The binder covered the C-terminal end of a leucine-rich repeat domain-containing protein from Bacillota, a surface of two short, largely hydrophobic strands and their adjoining loops.

Target sequence: MQMSSNNDFEIENGVLVKYTGAGGDVVIPDGVTSIGDWAFSRCEGLTSVTMPDSVTSIEDHAFCECTSLTSIVIPNGVTTIGDYMFHSCKSLTSVTIPDSVTSIGSVYLLIA

Starting minibinder sequence: EKYARFKIAPGFGMKISIDRDRDIMIIEIRDSNGNLIFRKTLYGIEDLTDEEIEEVQREYDEVMQ

Predicted starting complex, target first:
Amino acid sequence: MQMSSNNDFEIENGVLVKYTGAGGDVVIPDGVTSIGDWAFSRCEGLTSVTMPDSVTSIEDHAFCECTSLTSIVIPNGVTTIGDYMFHSCKSLTSVTIPDSVTSIGSVYLLIA
Amino acid sequence: EKYARFKIAPGFGMKISIDRDRDIMIIEIRDSNGNLIFRKTLYGIEDLTDEEIEEVQREYDEVMQ
Repeated sequence: MQMSSNNDFEIENGVLVKYTGAGGDVVIPDGVTSIGDWAFSRCEGLTSVTMPDSVTSIEDHAFCECTSLTSIVIPNGVTTIGDYMFHSCKSLTSVTIPDSVTSIGSVYLLIA
Repeated sequence: EKYARFKIAPGFGMKISIDRDRDIMIIEIRDSNGNLIFRKTLYGIEDLTDEEIEEVQREYDEVMQ
């Protein structure tokens, strides 16, 4: 069995540890269950991200400083969201936190 | 830079929308059945102070008690 872990996605045991690509419209591979701490941090080219339904947790700072990200859809399977997930997302205009979330940290949204 | 900072109680959905062209921010909280239990519309968000944002946060906290 072969995993596509030698490109832009560093994945370990279902955890997306780090995205190392240039951004744009990114689709996270099926089978990822957790978006790791700092995984997309400072991905300034990220404009959209699609998370698979398998994701149940998004860790601290996962999208910190994603300065071109305009919106994000959090999958209904997510139960845990860490602190500062969207800190310094300067282009973000809409976030919906689904009611599936039972554990959540501090949410910071840049408004001006 | 100005940040909206909210603590979200488990079991409730929160939507924050910022319409920068109309200078409006809308904060909505819904229960697990989709019923709207809190909505606040802020106008003139380019001129909002940290105090005004914290006041909205306090109003939210009172509803969620």

The binder's first strand paired with target L109 and I111, and its second with target T93, V95 and I97. All structures and binding outcomes were computed, with none measured. Substitutions refer to the 65-residue binder, and residues numbered 84 or higher belong to the target. Each variant was made from, and compared with, the best design so far.

Y3->D replaced a first-strand tyrosine that lay against target H87, Y108, L109 and L110 and hydrogen-bonded to S88. Predicted affinity was about level, and the starting design was retained. The binder shifted, with D3 hydrogen-bonding to target Y84 and touching Y108, while K2 and A4 lost their backbone pairing. The new contacts may have offset those losses.

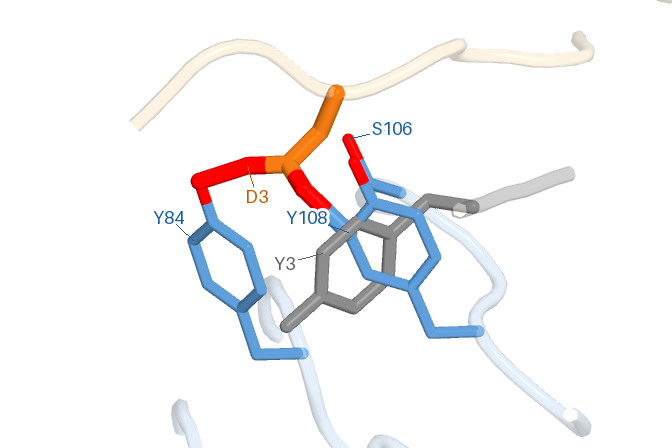
Y3->D beside target Y84, S106 and Y108, with the old binder laid onto the new pose, the old side chain in gray, the new in orange and target residues in blue. In every panel, a dashed line is a polar contact in that particular model; the description keeps to bonds found in a majority of the models.

E1->Q neutralized the N-terminal side chain, which formed a salt bridge with target K90 and touched L110. The variant was comparable by the score and was not adopted. Its placement was uncertain, but the result suggested that the salt bridge contributed little.

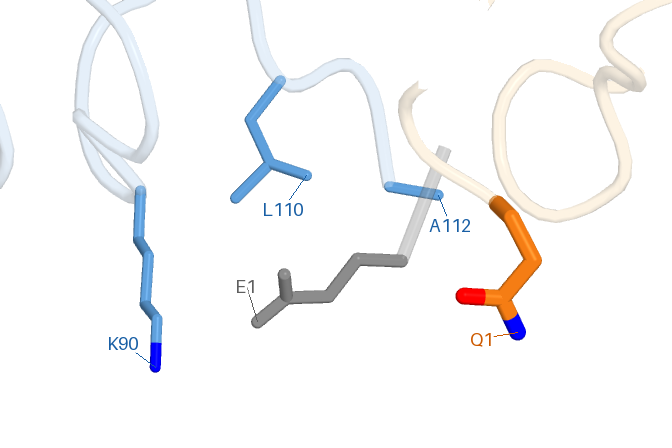
E1->Q, overlaid on the earlier pose, near target K90, L110 and A112.

Y60->M changed a helix residue with no persistent target contact. Predicted affinity rose sharply, making this the best design so far. M60 also stayed clear of the target, and the only new interaction was a hydrogen bond from Y3 to the target S88 backbone. The contacts did not explain so large a gain, which may have arisen within the binder's own fold.

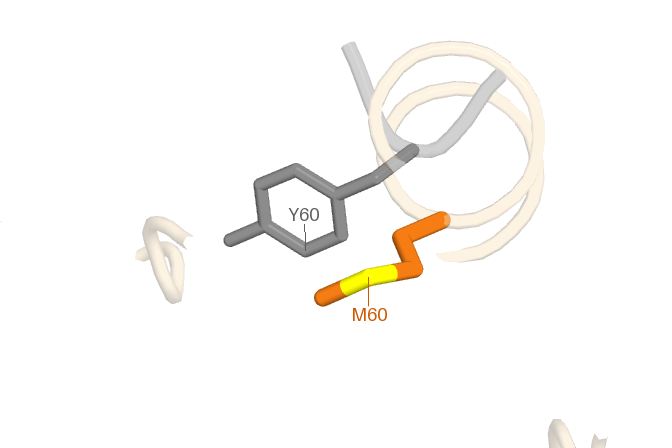
Y60->M, with no target residue near enough to draw.

Y3->L/K40->R altered the tyrosine lying across target H87 and Y108 to L110, along with a fourth-strand lysine that had no stable contact. The pair was predicted to diminish binding greatly, and no reliable pose emerged. Leucine lacks tyrosine's ring and hydroxyl, a plausible cause, although the two substitutions were not separated.

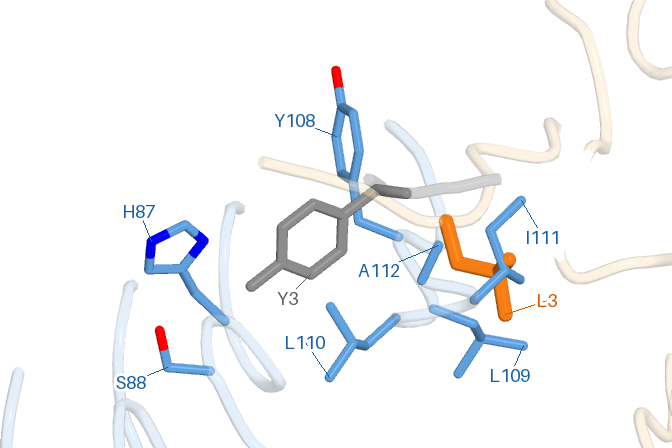
Y3->L, overlaid on the earlier pose, with target H87, S88 and Y108 to A112.

R20->L/S32->D changed two loop residues: R20 hydrogen-bonded to the backbone of target L92 and L110, and S32 grazed D99. This variant was far inferior by the score and could not be docked with confidence. Leucine's side chain cannot donate hydrogen bonds, and an aspartate near target D99 might have added repulsion.

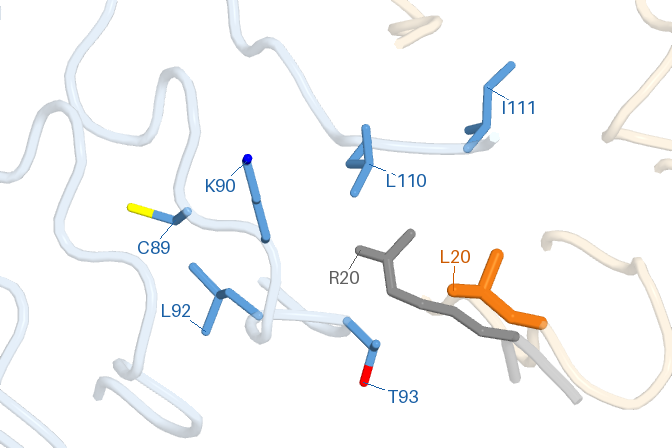
R20->L with target C89, K90, L92, T93, L110 and I111.

E1->R/K7->L reversed the charge of a residue resting on target L110 and replaced a loop lysine without lasting contacts. Predicted affinity fell steeply. R1 still touched L110 and L7 reached target S106, but K2 no longer packed against A112. A positive charge near target K90 may have been unfavorable, though either substitution could have been responsible.

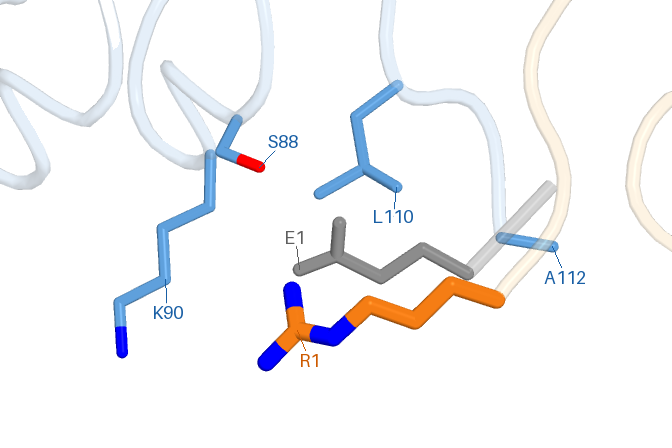
E1->R with target S88, K90, L110 and A112.

In R5->M/M14->F, the loop arginine had hydrogen-bonded to target S106 and lain against Y108, while the second-strand methionine had paired with and packed against I97. The variant was inferior by the score. M5 kept the packing but lost the hydrogen bond, and F14 preserved the I97 contacts. The missing polar interaction or the stiffer, bulkier ring could have accounted for the decline.

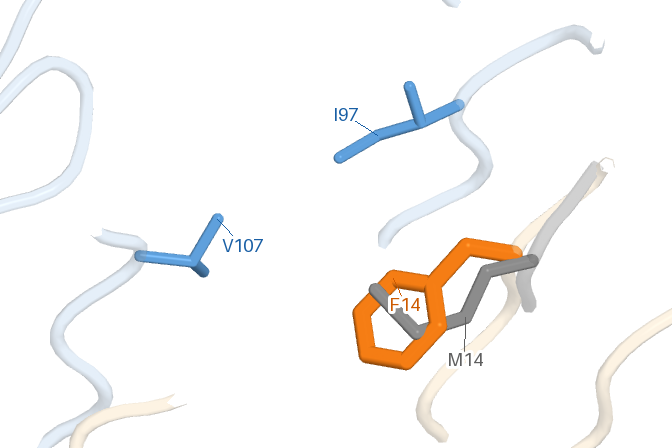
M14->F with target I97 and V107.

Y3->L/E54->D combined leucine at the tyrosine site by target H87 and Y108 with a shorter acid at a noncontacting helix position. A large drop in affinity was predicted, and the pose was unresolved. Recurrence with a different partner substitution cast suspicion on L3.

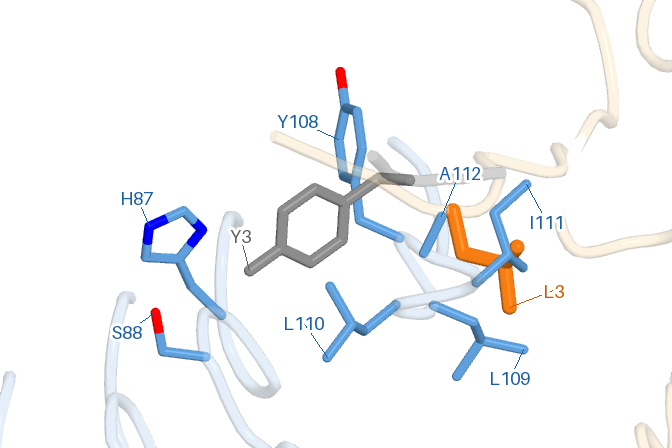
Y3->L, superposed on the earlier pose, beside target H87, S88 and Y108 to A112.

F6->L/P10->S modified the loop after the first strand, where the F6 backbone bonded to target V107 and P10 touched T102. These substitutions were predicted to diminish binding. Both contacts survived, so any cost may have come from a more flexible or less well packed loop.

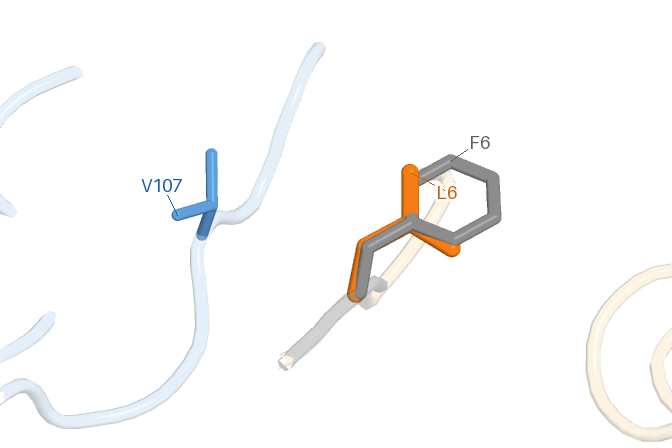
F6->L beside target V107.

K2->P/R20->M replaced the first-strand lysine paired with target I111 and A112 and the arginine bonded to the L92 and L110 backbone. The result was much inferior by the score, with no dependable pose. Proline lacks the amide hydrogen used in strand pairing and methionine cannot reproduce arginine's hydrogen bonds, so both were plausible liabilities.

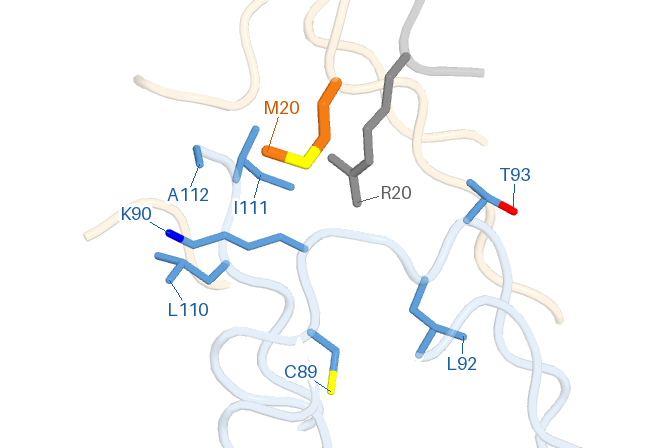
R20->M with target C89, K90, L92, T93 and L110 to A112.

F6->L/E46->L changed the residue bonded to the target V107 backbone and a loop glutamate touching A112. Predicted affinity fell. Both leucines kept the earlier contacts, leaving the decline unexplained at the interface. Two declines sharing L6 hinted that the aromatic ring was useful, without isolating it.

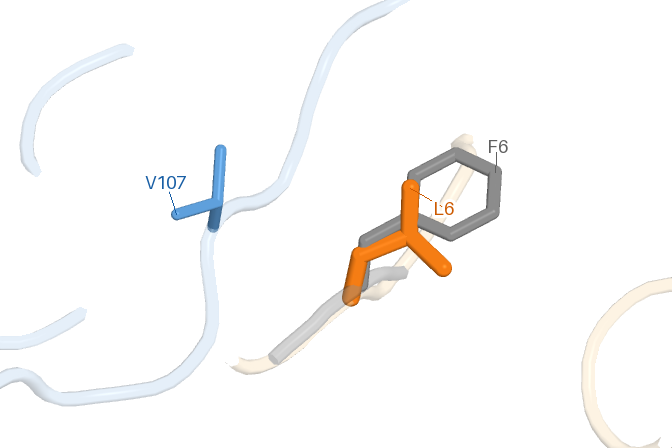
F6->L with target V107.

I18->V removed one carbon from a second-strand residue that paired with and packed against target T93. Valine proved inferior by the score. It kept the backbone bond, but its side chain touched target L109 and I111 instead of T93. The smaller residue probably filled the space between the target strands less well.

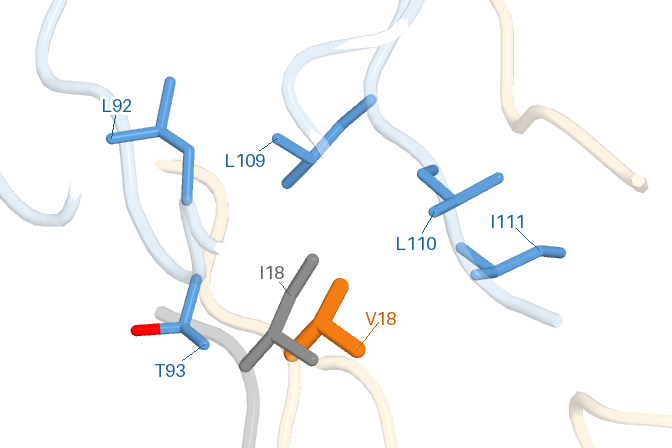
I18->V with target L92, T93 and L109 to I111.

A4->V/S17->D changed one residue in each pairing strand: A4 bonded to the target L109 backbone and touched I111, and S17 only brushed T93 and S94. The combination was predicted to boost binding and was carried forward. V4 kept both contacts, D17 hydrogen-bonded to target S94, and M25 met I111, while the F6 bond to V107 and the I45 packing against I111 were lost. Valine's preference for strands and the new polar bond may each have helped.

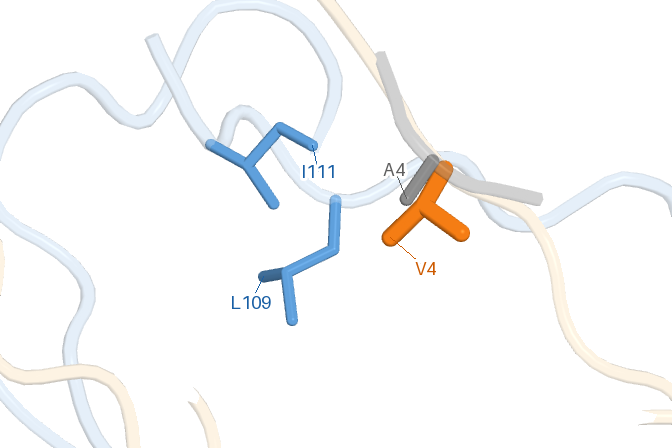
A4->V with target L109 and I111.

D17->L/R20->A replaced the residues hydrogen-bonded to target S94 and to the L92 and L110 backbone. Predicted affinity dropped markedly, and the binder's position became uncertain. Neither new side chain could form hydrogen bonds, which probably deprived the second strand and its following loop of polar anchors.

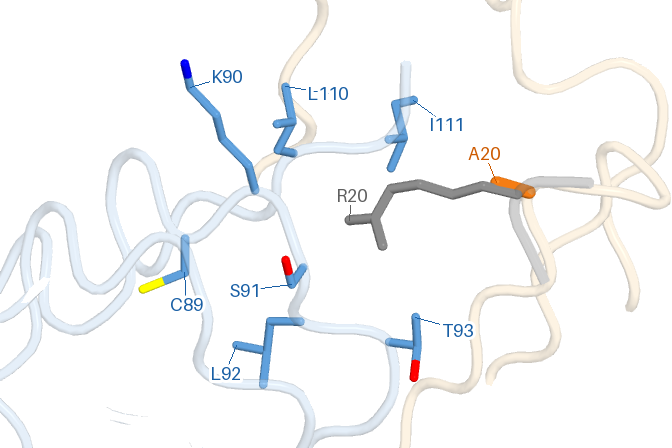
R20->A with target C89 to T93, L110 and I111.

R20->G/S32->N removed the side chain reaching the target L92 and L110 backbone and altered the serine at the fringe of D99. By the score, the variant was far inferior. G20 made no lasting contact, N32 remained peripheral, and I45 replaced M25 against target I111. With so little change at position 32, loss of the arginine was the likelier cause.

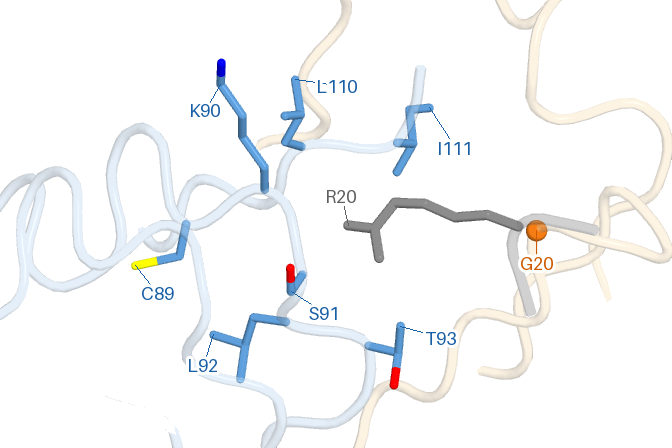
R20->G with target C89 to T93, L110 and I111.

Y3->L alone replaced the ring that spanned target H87 and Y108 to L110 and the hydroxyl directed at S88. It was predicted to diminish binding severely. L3 touched only L110, and K2 lost its packing against target A112, although I45 gained I111. Leucine apparently could neither cover this patch nor supply a polar alternative, as aspartate had in its shifted pose.

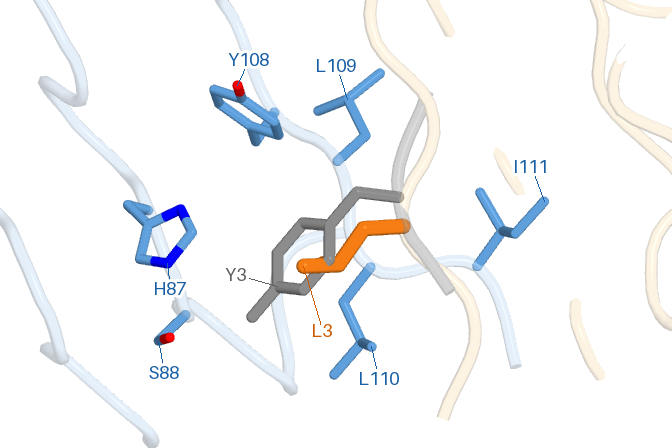
Y3->L with target H87, S88 and Y108 to I111.

F12->M/I45->W changed two loop residues in marginal contact, F12 with target P98 and D99, and I45 with I111. The computed affinity fell substantially. Yet W45 packed against I111, F6 gained contacts with target V107 and L109, and I8 met I104, while M12 stayed marginal. These additions did not explain the outcome; tryptophan's bulk or the loss of the F12 ring may have disturbed the binder.

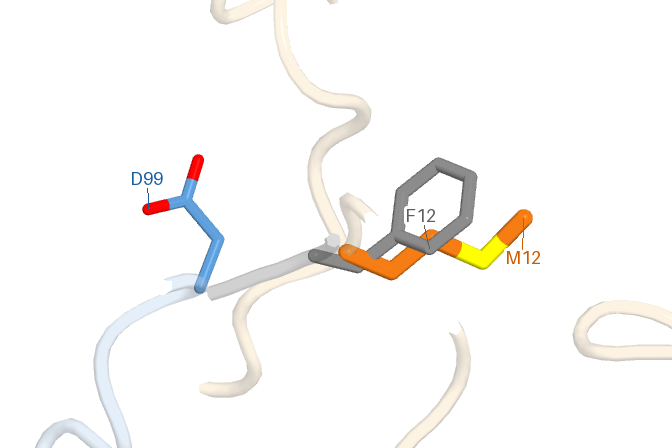
F12->M with target D99.

I8->L/I24->L exchanged isomers at a loop position skimming target I104 and a third-strand position without stable target contact. The variant was superior by the score and was adopted. L8 settled against target I97, R5 gained V107, and both I18 and I45 packed against I111, while L24 remained off the interface. Closer hydrophobic packing was a likely reason, though neither substitution was tested alone.

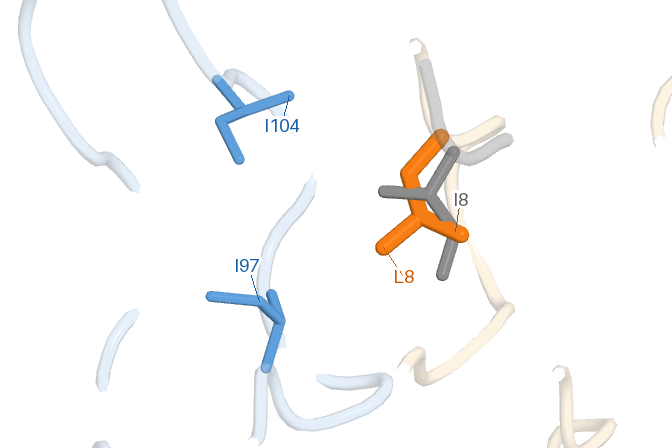
I8->L with target I97 and I104.

The best design overall carried A4->V/I8->L/S17->D/I24->L/Y60->M. It had a confidently modelled interface and was far superior to the starting design by the score.

Final sequence: EKYVRFKLAPGFGMKIDIDRDRDLMIIEIRDSNGNLIFRKTLYGIEDLTDEEIEEVQREMDEVMQ

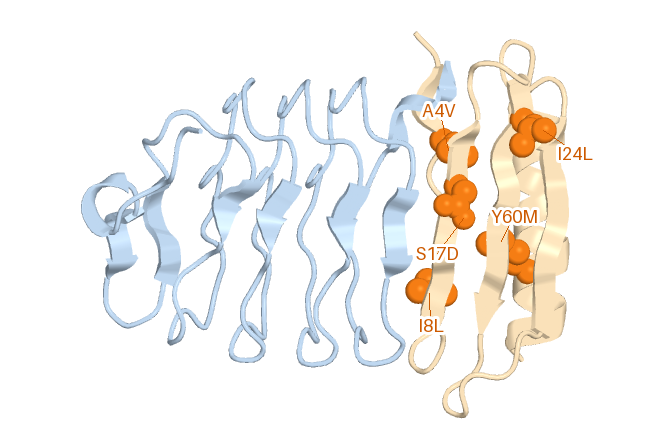
The final complex, with the target in pale blue, the binder in pale orange and side chains differing from the start as orange spheres.

For this target, the predictions favored backbone pairing along both exposed strands: binder positions 2 and 4 with target L109, I111 and A112, and positions 14, 16 and 18 with I97, V95 and T93. Aliphatic side chains (V4, L8, I16, I18, M25 and I45) covered target I97, L109 and I111. The preferred residue at position 3 was tyrosine, spanning target H87 to L110 with a bond to S88. Arginine at position 20 bonded to exposed target backbone, and every variant lacking it fared far worse, although each also carried a second substitution. Aspartate at 17 suited target S94, and methionine at 60 helped greatly from outside the interface.

The predictions argued against leucine at 3, valine at 18 and nonpolar replacements at 20. Less certainly, because they appeared only in pairs, they disfavored arginine at 1, proline at 2, leucine at 6 and tryptophan at 45.